# Fitting a helical minibinder to a LytTR-type protein

A binder that covers both charged and oily patches has to solve two problems at once: it must bury nonpolar surface, and it must offer suitable partners to the charges it shields from water. The site considered here, on an HTH LytTR-type domain-containing protein from Eubacteriales Family XIII Incertae Sedis, posed both. It ran from a helical region rich in aromatic and aliphatic side chains to strands and loops bearing acidic and basic groups.

Target sequence: MYREKTREICYSDTEYISVVTNNICSRIHISDIAMAEQDGRKLLIVLKDGEEFSCYAKLSDISQALDKYGLYKVMESMYISFDAVNKVEDRELSFFCGKTCTFGRNNFIKMRQAYKKYLRSFPPYTVDVPIEDAEYAEAVKNEDFQNYIYSPEVLSEIAKGFARQ

The starting binder, 74 residues long, lay across this site with two helices.

Starting sequence: MTARDKYLRFLARERTPMLKRDIRALKRILRRLESQGNKSRWDKRQIKKIKGFIAEDEGDVRFLELFLRVMFGE

The two are predicted to dock like this:
Amino acid sequence: MYREKTREICYSDTEYISVVTNNICSRIHISDIAMAEQDGRKLLIVLKDGEEFSCYAKLSDISQALDKYGLYKVMESMYISFDAVNKVEDRELSFFCGKTCTFGRNNFIKMRQAYKKYLRSFPPYTVDVPIEDAEYAEAVKNEDFQNYIYSPEVLSEIAKGFARQ
Amino acid sequence: MTARDKYLRFLARERTPMLKRDIRALKRILRRLESQGNKSRWDKRQIKKIKGFIAEDEGDVRFLELFLRVMFGE
């Protein structure tokens, strides 16, 4: 008996991603997506309300639609929607729905920088107390230093120094 | 000791405690996730990822501490 590989379909039109599995037939509006991640042959989708979908599909089949809707590409296997993110603290990204995630340290650092930029794109709430320029400059310098120290380039330089002994 | 050696020592001395802080944060998240009841596919994936990241960071700490001990007597 000839059997074709059964494909669970996940593809996008202008506004939606259709998910058709043995158990679920659904249309997901792209603006409802909090996060999409490739896990082996399965594509995992988490909605802003916390609902989860899992299907045999490729993230690459929907990545252009995710890009168009402005989701942040953490890496080739993972997108997140910053407007679904409640908080980023330490190594933890928390969504408004209560779910949390983490990922590799270097990508997490890049994501945190992008999330701060995203937050600063909104008008700040004005307070009467002036912010000292020195305090701001010191905060920026410390963040740049931490990002550098965590970089893979630093570990590589140390390894090269060790090997040349 | 060369200026390069002093620089590499500085980098290793700075990265090590930052990695240890990262490990503590990851372990706290892991304990919370593992204490959950009914775990979804998403939750199980996060647990697996975090265990891998802890192992990676612990390996880096061992490497950096060895580097400091062997190269600089620390």

All structures and effects described here come from a computational model and, however plausible, have not been verified by experiment. Each design was made from the best one so far, called the parent, and compared with it. Mutations always refer to the binder.

## Design 1: M18F + A25I

M18F + A25I left predicted affinity about the same. In the first helix, Met18 had rested against the target's Gln146, Ile149 and Tyr150, whereas Phe18 lay against target Arg105. Ile25, like the alanine before it, only grazed the target. The larger side chains rearranged contacts without evident benefit, and the starting design remained the parent.

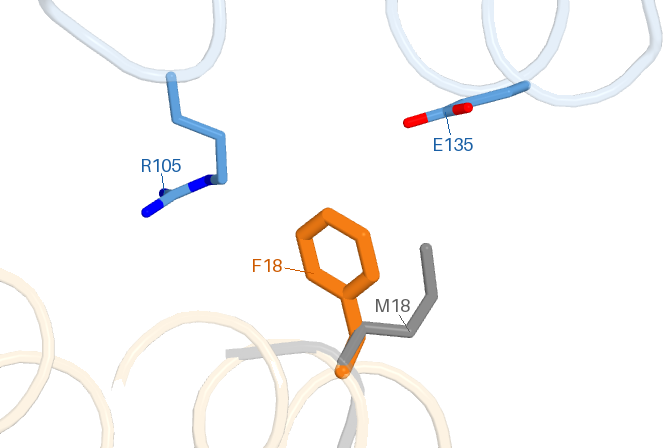
M18F with target Arg105 and Glu135, the old binder laid onto the new pose, showing the old side chain in gray, the new one in orange and target residues in blue. In every panel, a dashed line is a polar contact in that particular model; only those that persist from model to model count as bonds in the text.

## Design 2: R15Y

R15Y was predicted to strengthen binding. Arg15, in the first helix, had hydrogen-bonded to the target backbone at Ile149, Tyr150 and Ser151, but it also held a positive charge near target Arg105. Tyr15 formed a hydrogen bond with that arginine, kept the packing against Ile149 and Tyr150, and reached Val154 and Leu155 as well.

Tyrosine probably suited this boundary because its ring can cover nonpolar surface while its neutral hydroxyl accepts a hydrogen bond, without the repulsion between like charges. This design became the parent.

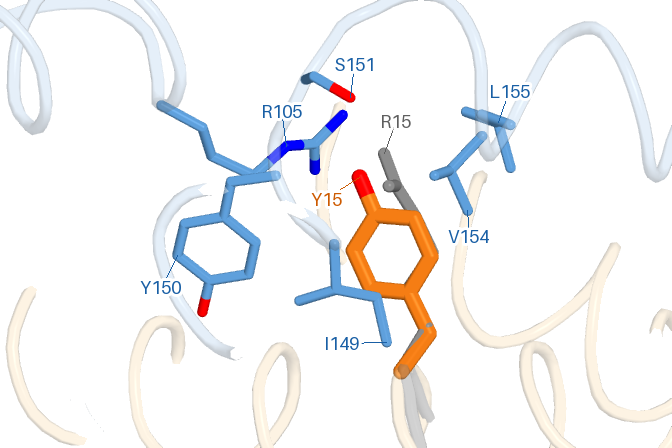
R15Y with target Arg105, Ile149, Tyr150, Ser151, Val154 and Leu155.

## Design 3: I29R + W42L

Predicted affinity increased with I29R + W42L. Ile29, in the first helix, had simply leaned on target Glu92; Arg29 kept that contact and added a salt bridge. Early in the second helix, Leu42 retained tryptophan's contacts with the target's Met35, Leu44 and Lys99 but gave up Val46 and Cys101.

The new charge pair is a plausible source of the gain, though the smaller leucine may also have fitted more easily. Neither mutation was tested alone. Both were carried forward in the new parent.

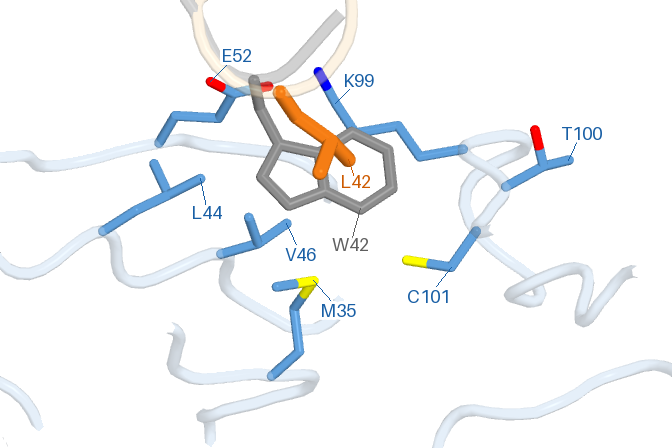
W42L with target Met35, Leu44, Val46, Lys99 and Cys101.

## Design 4: D22Q + M71N

The pair D22Q + M71N was expected to hurt. Asp22, in the first helix, had formed a salt bridge with target Arg91 and a hydrogen bond with Tyr150; Gln22 kept only a hydrogen bond to Arg91. Near the binder's C-terminus, Asn71 hydrogen-bonded to target Gln165 but lost methionine's contact with Phe162. Either the weaker electrostatics or the lost nonpolar cover could have been responsible, and neither mutation was kept.

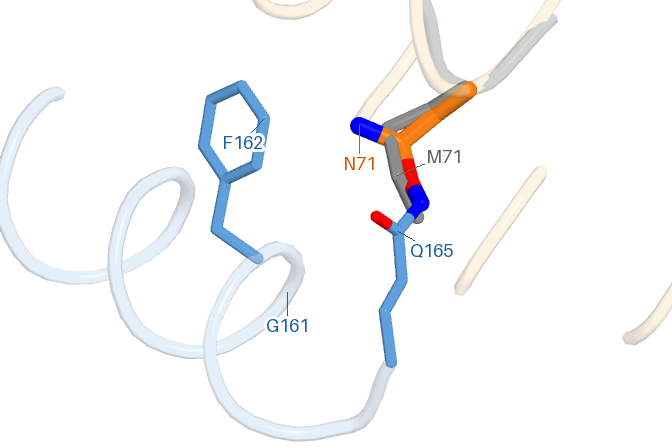
M71N with target Gly161, Phe162 and Gln165.

## Design 5: R45H + F67L

R45H + F67L was predicted to weaken binding. Both positions lay in the second helix. Arg45 had formed salt bridges with the target's Glu37 and Asp39, and histidine, usually neutral, offered hydrogen bonds instead. Phe67 had covered target Ile158 and Phe162, while the smaller leucine reached only Phe162. With two interactions diminished at once, the cost could not be assigned to either. The parent was retained.

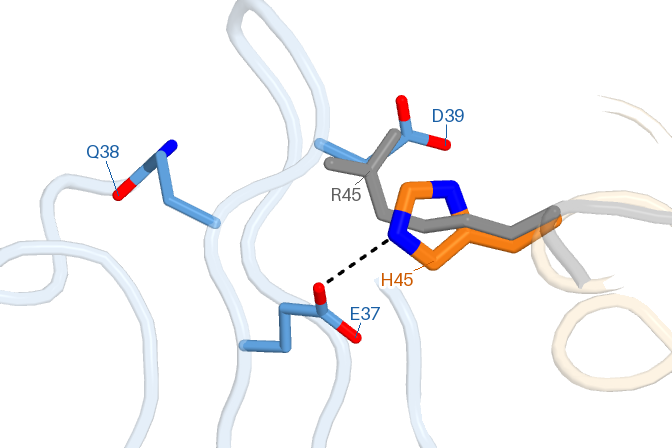
R45H with target Glu37, Gln38 and Asp39.

## Design 6: R4K

R4K made no appreciable difference to predicted affinity. Near the binder's N-terminus, lysine reproduced arginine's salt bridge with target Glu157, as is common for an exchange that conserves charge. The parent kept Arg4.

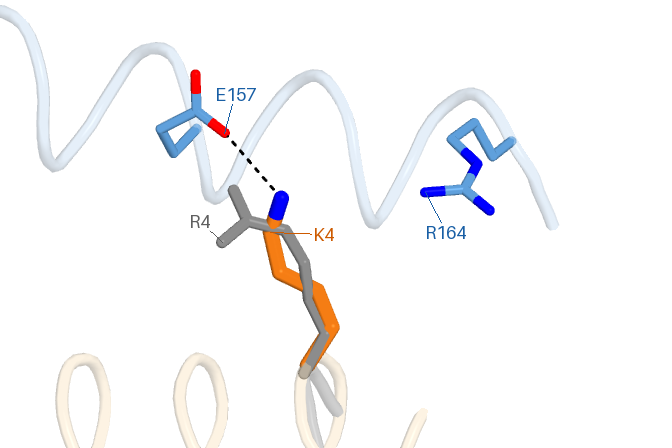
R4K with target Glu157 and Arg164.

## Design 7: K49L

K49L was expected neither to help nor to hurt. Lys49, in the second helix, had paired with target Glu37, which leucine hardly reached. The lost salt bridge apparently contributed little, perhaps because binder Arg45 also served that glutamate. The mutation was not adopted.

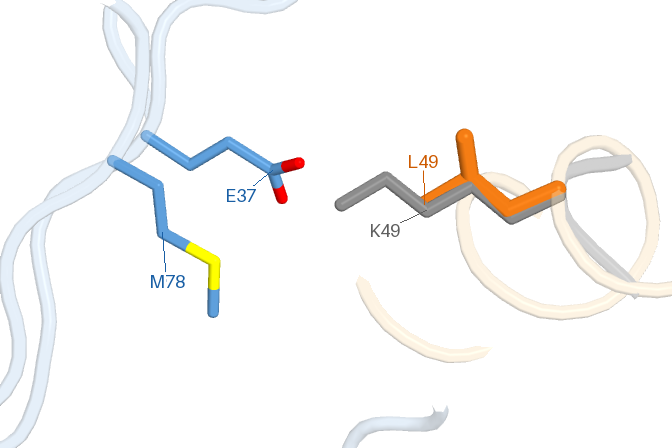
K49L with target Glu37 and Met78.

## Design 8: R41A

Predicted affinity held roughly steady with R41A. At the start of the second helix, alanine gave up a salt bridge with target Asp39 and packing against Lys42 and Leu44, while the backbone hydrogen bond to Glu52 survived. Compensation may explain the result: an unfavorable approach to the positive target Lys42 disappeared, and binder Lys48 paired with Asp39. The parent stayed unchanged.

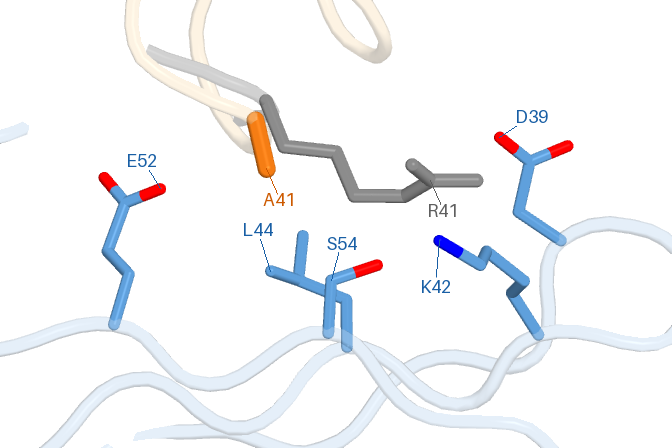
R41A with target Asp39, Lys42, Leu44 and Glu52.

## Design 9: Q46L + E56D

Q46L + E56D, both in the second helix, had little predicted effect on binding. Leu46 exchanged glutamine's hydrogen bond to the backbone of target Thr102 for packing against that residue, and still touched Cys101. Position 56 only brushed target Arg105 with either acid. The trade seemed even, and the pair was set aside.

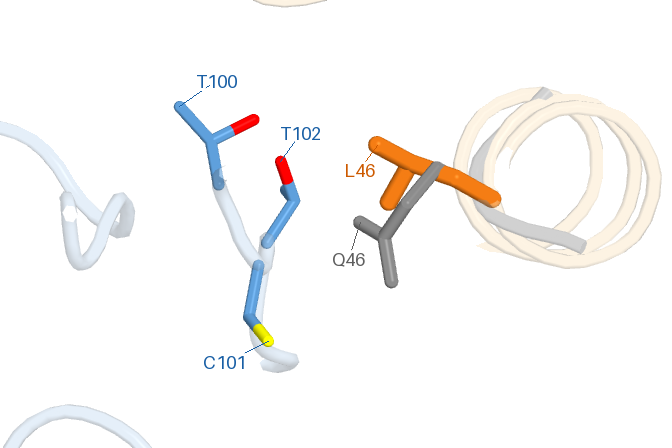
Q46L with target Thr100, Cys101 and Thr102.

## Design 10: D57N

D57N was expected to reduce affinity sharply. From the second helix, Asp57 had formed salt bridges with both Arg91 and Arg105 of the target. Asparagine, nearly identical in shape, still hydrogen-bonded to both but carried no charge. This comparison suggested that the negative charge itself mattered, probably because it offset two cations held close together. Asp57 was retained.

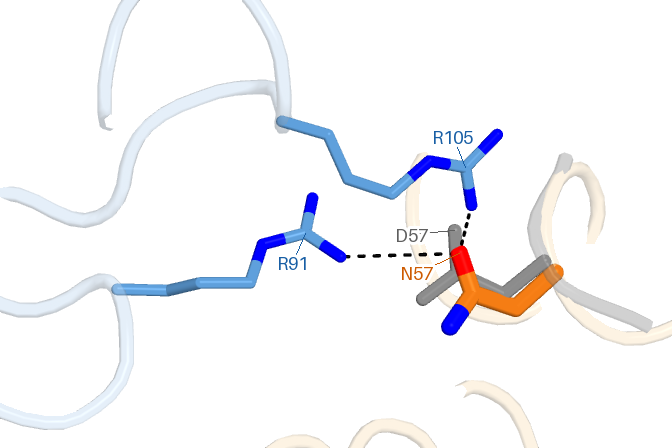
D57N with target Arg91 and Arg105.

## Design 11: L11I

With L11I, predicted affinity barely moved. Leu11, in the first helix, had packed against the target's Phe145 and Tyr148; isoleucine kept Phe145 and touched Ile149 instead of Tyr148. This nonpolar patch seemed to accept either branching pattern, and leucine stayed.

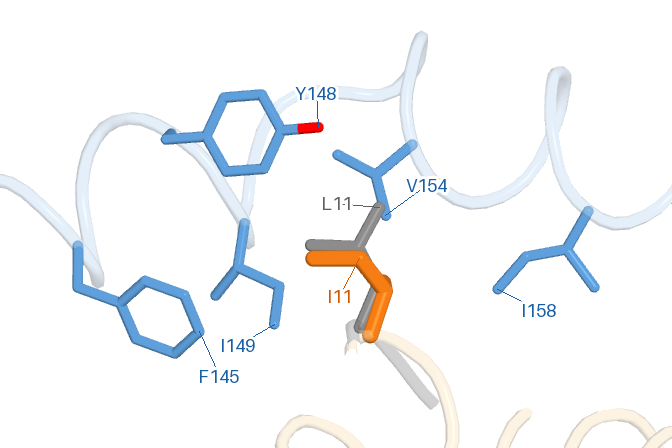
L11I with target Phe145, Tyr148 and Ile149.

## Design 12: Y7M + R45V

Y7M + R45V was predicted to leave binding essentially unchanged. Met7, in the first helix, lost tyrosine's hydrogen bond to target Tyr148 and found no lasting partner. Val45 touched target Asp39 but lost both of arginine's salt bridges.

Those bridges therefore looked dispensable. This cast suspicion on F67L in design 5, although a penalty peculiar to histidine could not be excluded. The parent was kept.

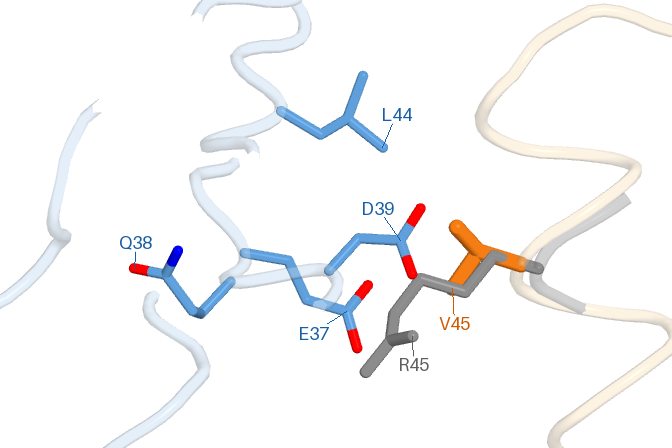
R45V with target Glu37, Gln38, Asp39 and Leu44.

## Design 13: D5L + V70W

No clear change in affinity was predicted for D5L + V70W. Position 5 made no persistent target contact as either residue. Late in the second helix, Trp70 lay against target Phe162 just as valine had, so the added bulk found no new partner. Neither mutation was carried forward.

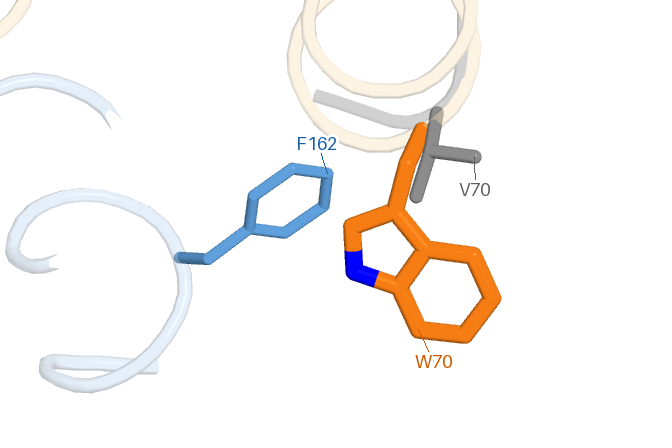
V70W with target Phe162.

## Design 14: K49D + E56L

K49D + E56L was expected to be about neutral. Asp49 replaced the salt bridge to target Glu37 with a nearby like charge, and Leu56 remained at the fringe of target Arg105. Tolerance of charge reversal agreed with design 7 in suggesting that position 49 mattered little, possibly because water screened it. The parent stood.

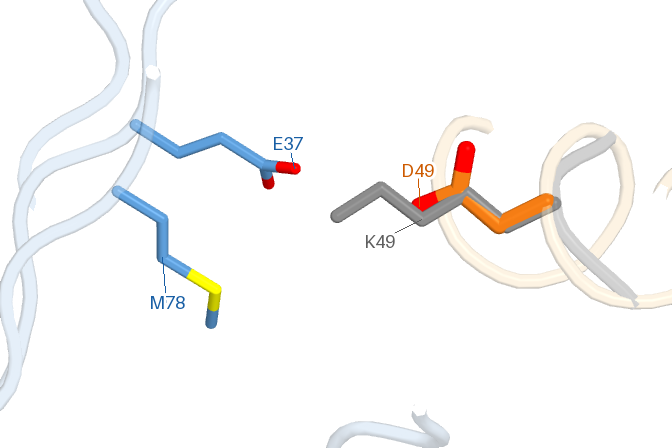
K49D with target Glu37 and Met78.

## Design 15: D57Y + D60Y

Predicted affinity decreased steeply with D57Y + D60Y. Tyr57 replaced the salt bridges to target Arg91 and Arg105 with a hydrogen bond to the Arg105 backbone. One helical turn along, Tyr60 kept aspartate's contact with target Leu155 but lost its salt bridge to Arg105.

Removing negative charge beside these arginines was the likely cause, as in design 10, though the separate contribution of Asp60 remained unknown. Both aspartates were kept.

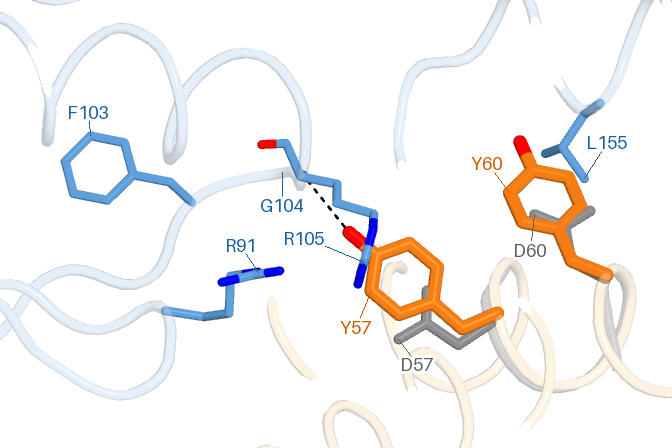
D57Y + D60Y with target Arg91, Phe103, Gly104, Arg105 and Leu155.

## Design 16: L26Y

L26Y was predicted to weaken binding greatly. Leu26, in the first helix, had only skimmed the target's Arg91 and Thr102. Tyrosine packed against both and hydrogen-bonded to the backbone of Phe103, but binder Asp57 lost its salt bridge to Arg91, and binder Tyr15 lost contacts with target Arg105 and Ile149. The large ring may have gained its own contacts by disturbing more valuable ones. Leucine was retained.

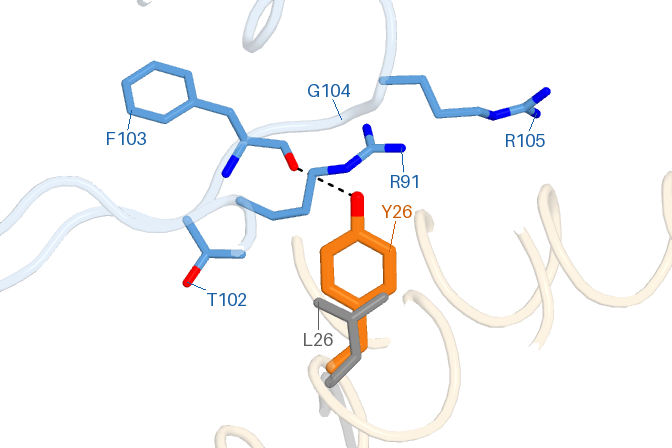
L26Y with target Arg91, Thr102, Phe103, Gly104 and Arg105.

## Design 17: R4H

R4H scarcely altered predicted affinity. Histidine lost the salt bridge to target Glu157 and made only glancing contact with it and Arg164. Together with design 6, this implied that the charge pair at this end of the helix was optional. The parent was unchanged.

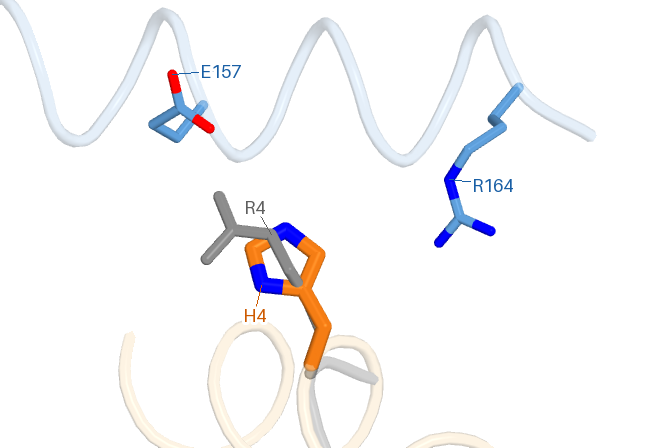
R4H with target Glu157 and Arg164.

## Design 18: F63E

Binding was predicted to stay about the same with F63E. Phe63, in the second helix, had nestled against the target's Leu155, Ile158, Ala159 and Phe162, while glutamate only just reached Phe162. Losing so much nonpolar contact would ordinarily be costly, and the contacts did not explain the tolerance. The mutation was not taken up.

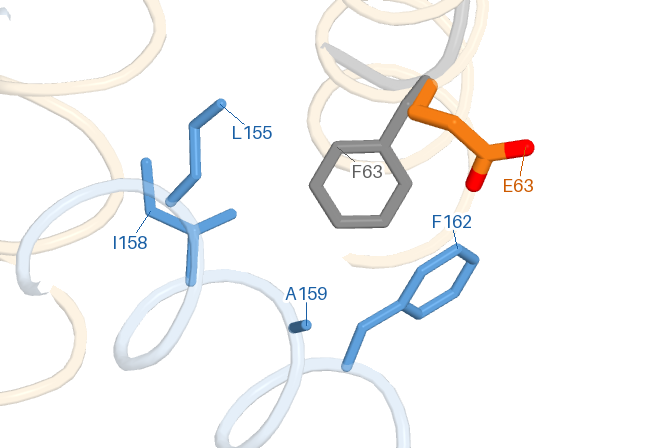
F63E with target Leu155, Ile158, Ala159 and Phe162.

## Design 19: E14K

E14K was expected neither to enhance nor to reduce affinity. Glutamate and lysine at this first-helix position both lay against target Phe145, presumably through their methylene groups, leaving the sign of the charge unimportant. Glu14 stayed.

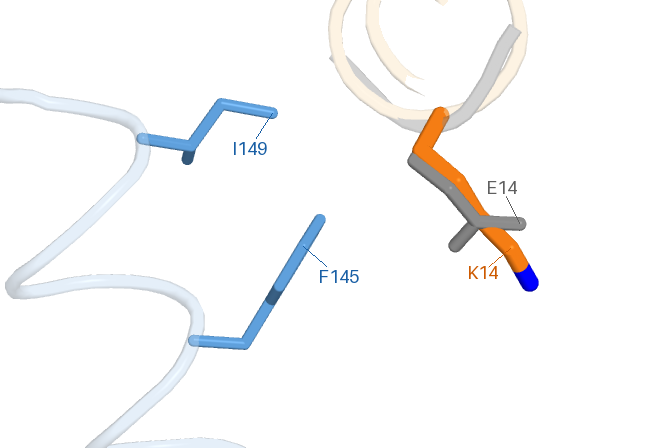
E14K with target Phe145 and Ile149.

## The resulting binder

The best design overall was design 3, which carried R15Y + I29R + W42L. Its interface was modelled with confidence, and it was predicted to bind far more strongly than the starting design.

Final sequence: MTARDKYLRFLAREYTPMLKRDIRALKRRLRRLESQGNKSRLDKRQIKKIKGFIAEDEGDVRFLELFLRVMFGE

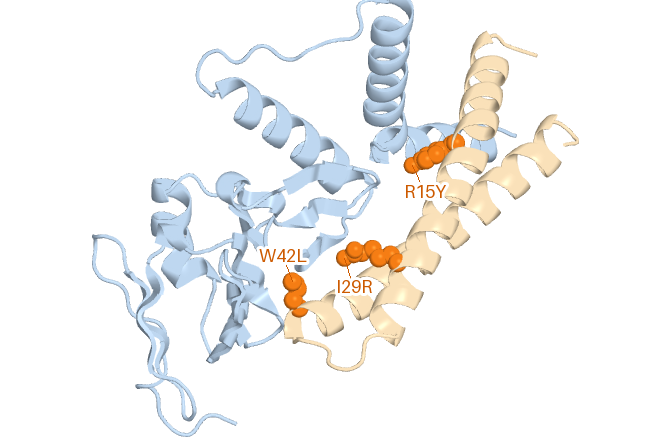
The final complex, with the target in pale blue, the binder in pale orange and the side chains changed from the start as orange spheres.

## What the target wants from a binder

The predictions favored, above all, careful treatment of the target's Arg91 and Arg105. They called for a negative charge at binder position 57, which a neutral amide could not replace, and for tyrosine rather than arginine at position 15, between Arg105 and the nonpolar helical surface. Aspartates at 22 and 60 also paired with these arginines and seemed worth keeping, though each was changed only alongside another mutation. Arg29, facing target Glu92, and Leu42, against the target's strands, were favored as a pair.

Nonpolar side chains at binder positions 67 and 71 covered target Phe162, and designs that shortened them fared worse, although neither change was isolated. Positions 4, 14, 41, 45, 49 and even 63 tolerated substantial changes in chemistry, so a visible contact was not necessarily an important one. The changes to avoid, according to the predictions, were removing negative charge near the two target arginines, placing a cation at position 15, and crowding position 26 with a ring as large as tyrosine's.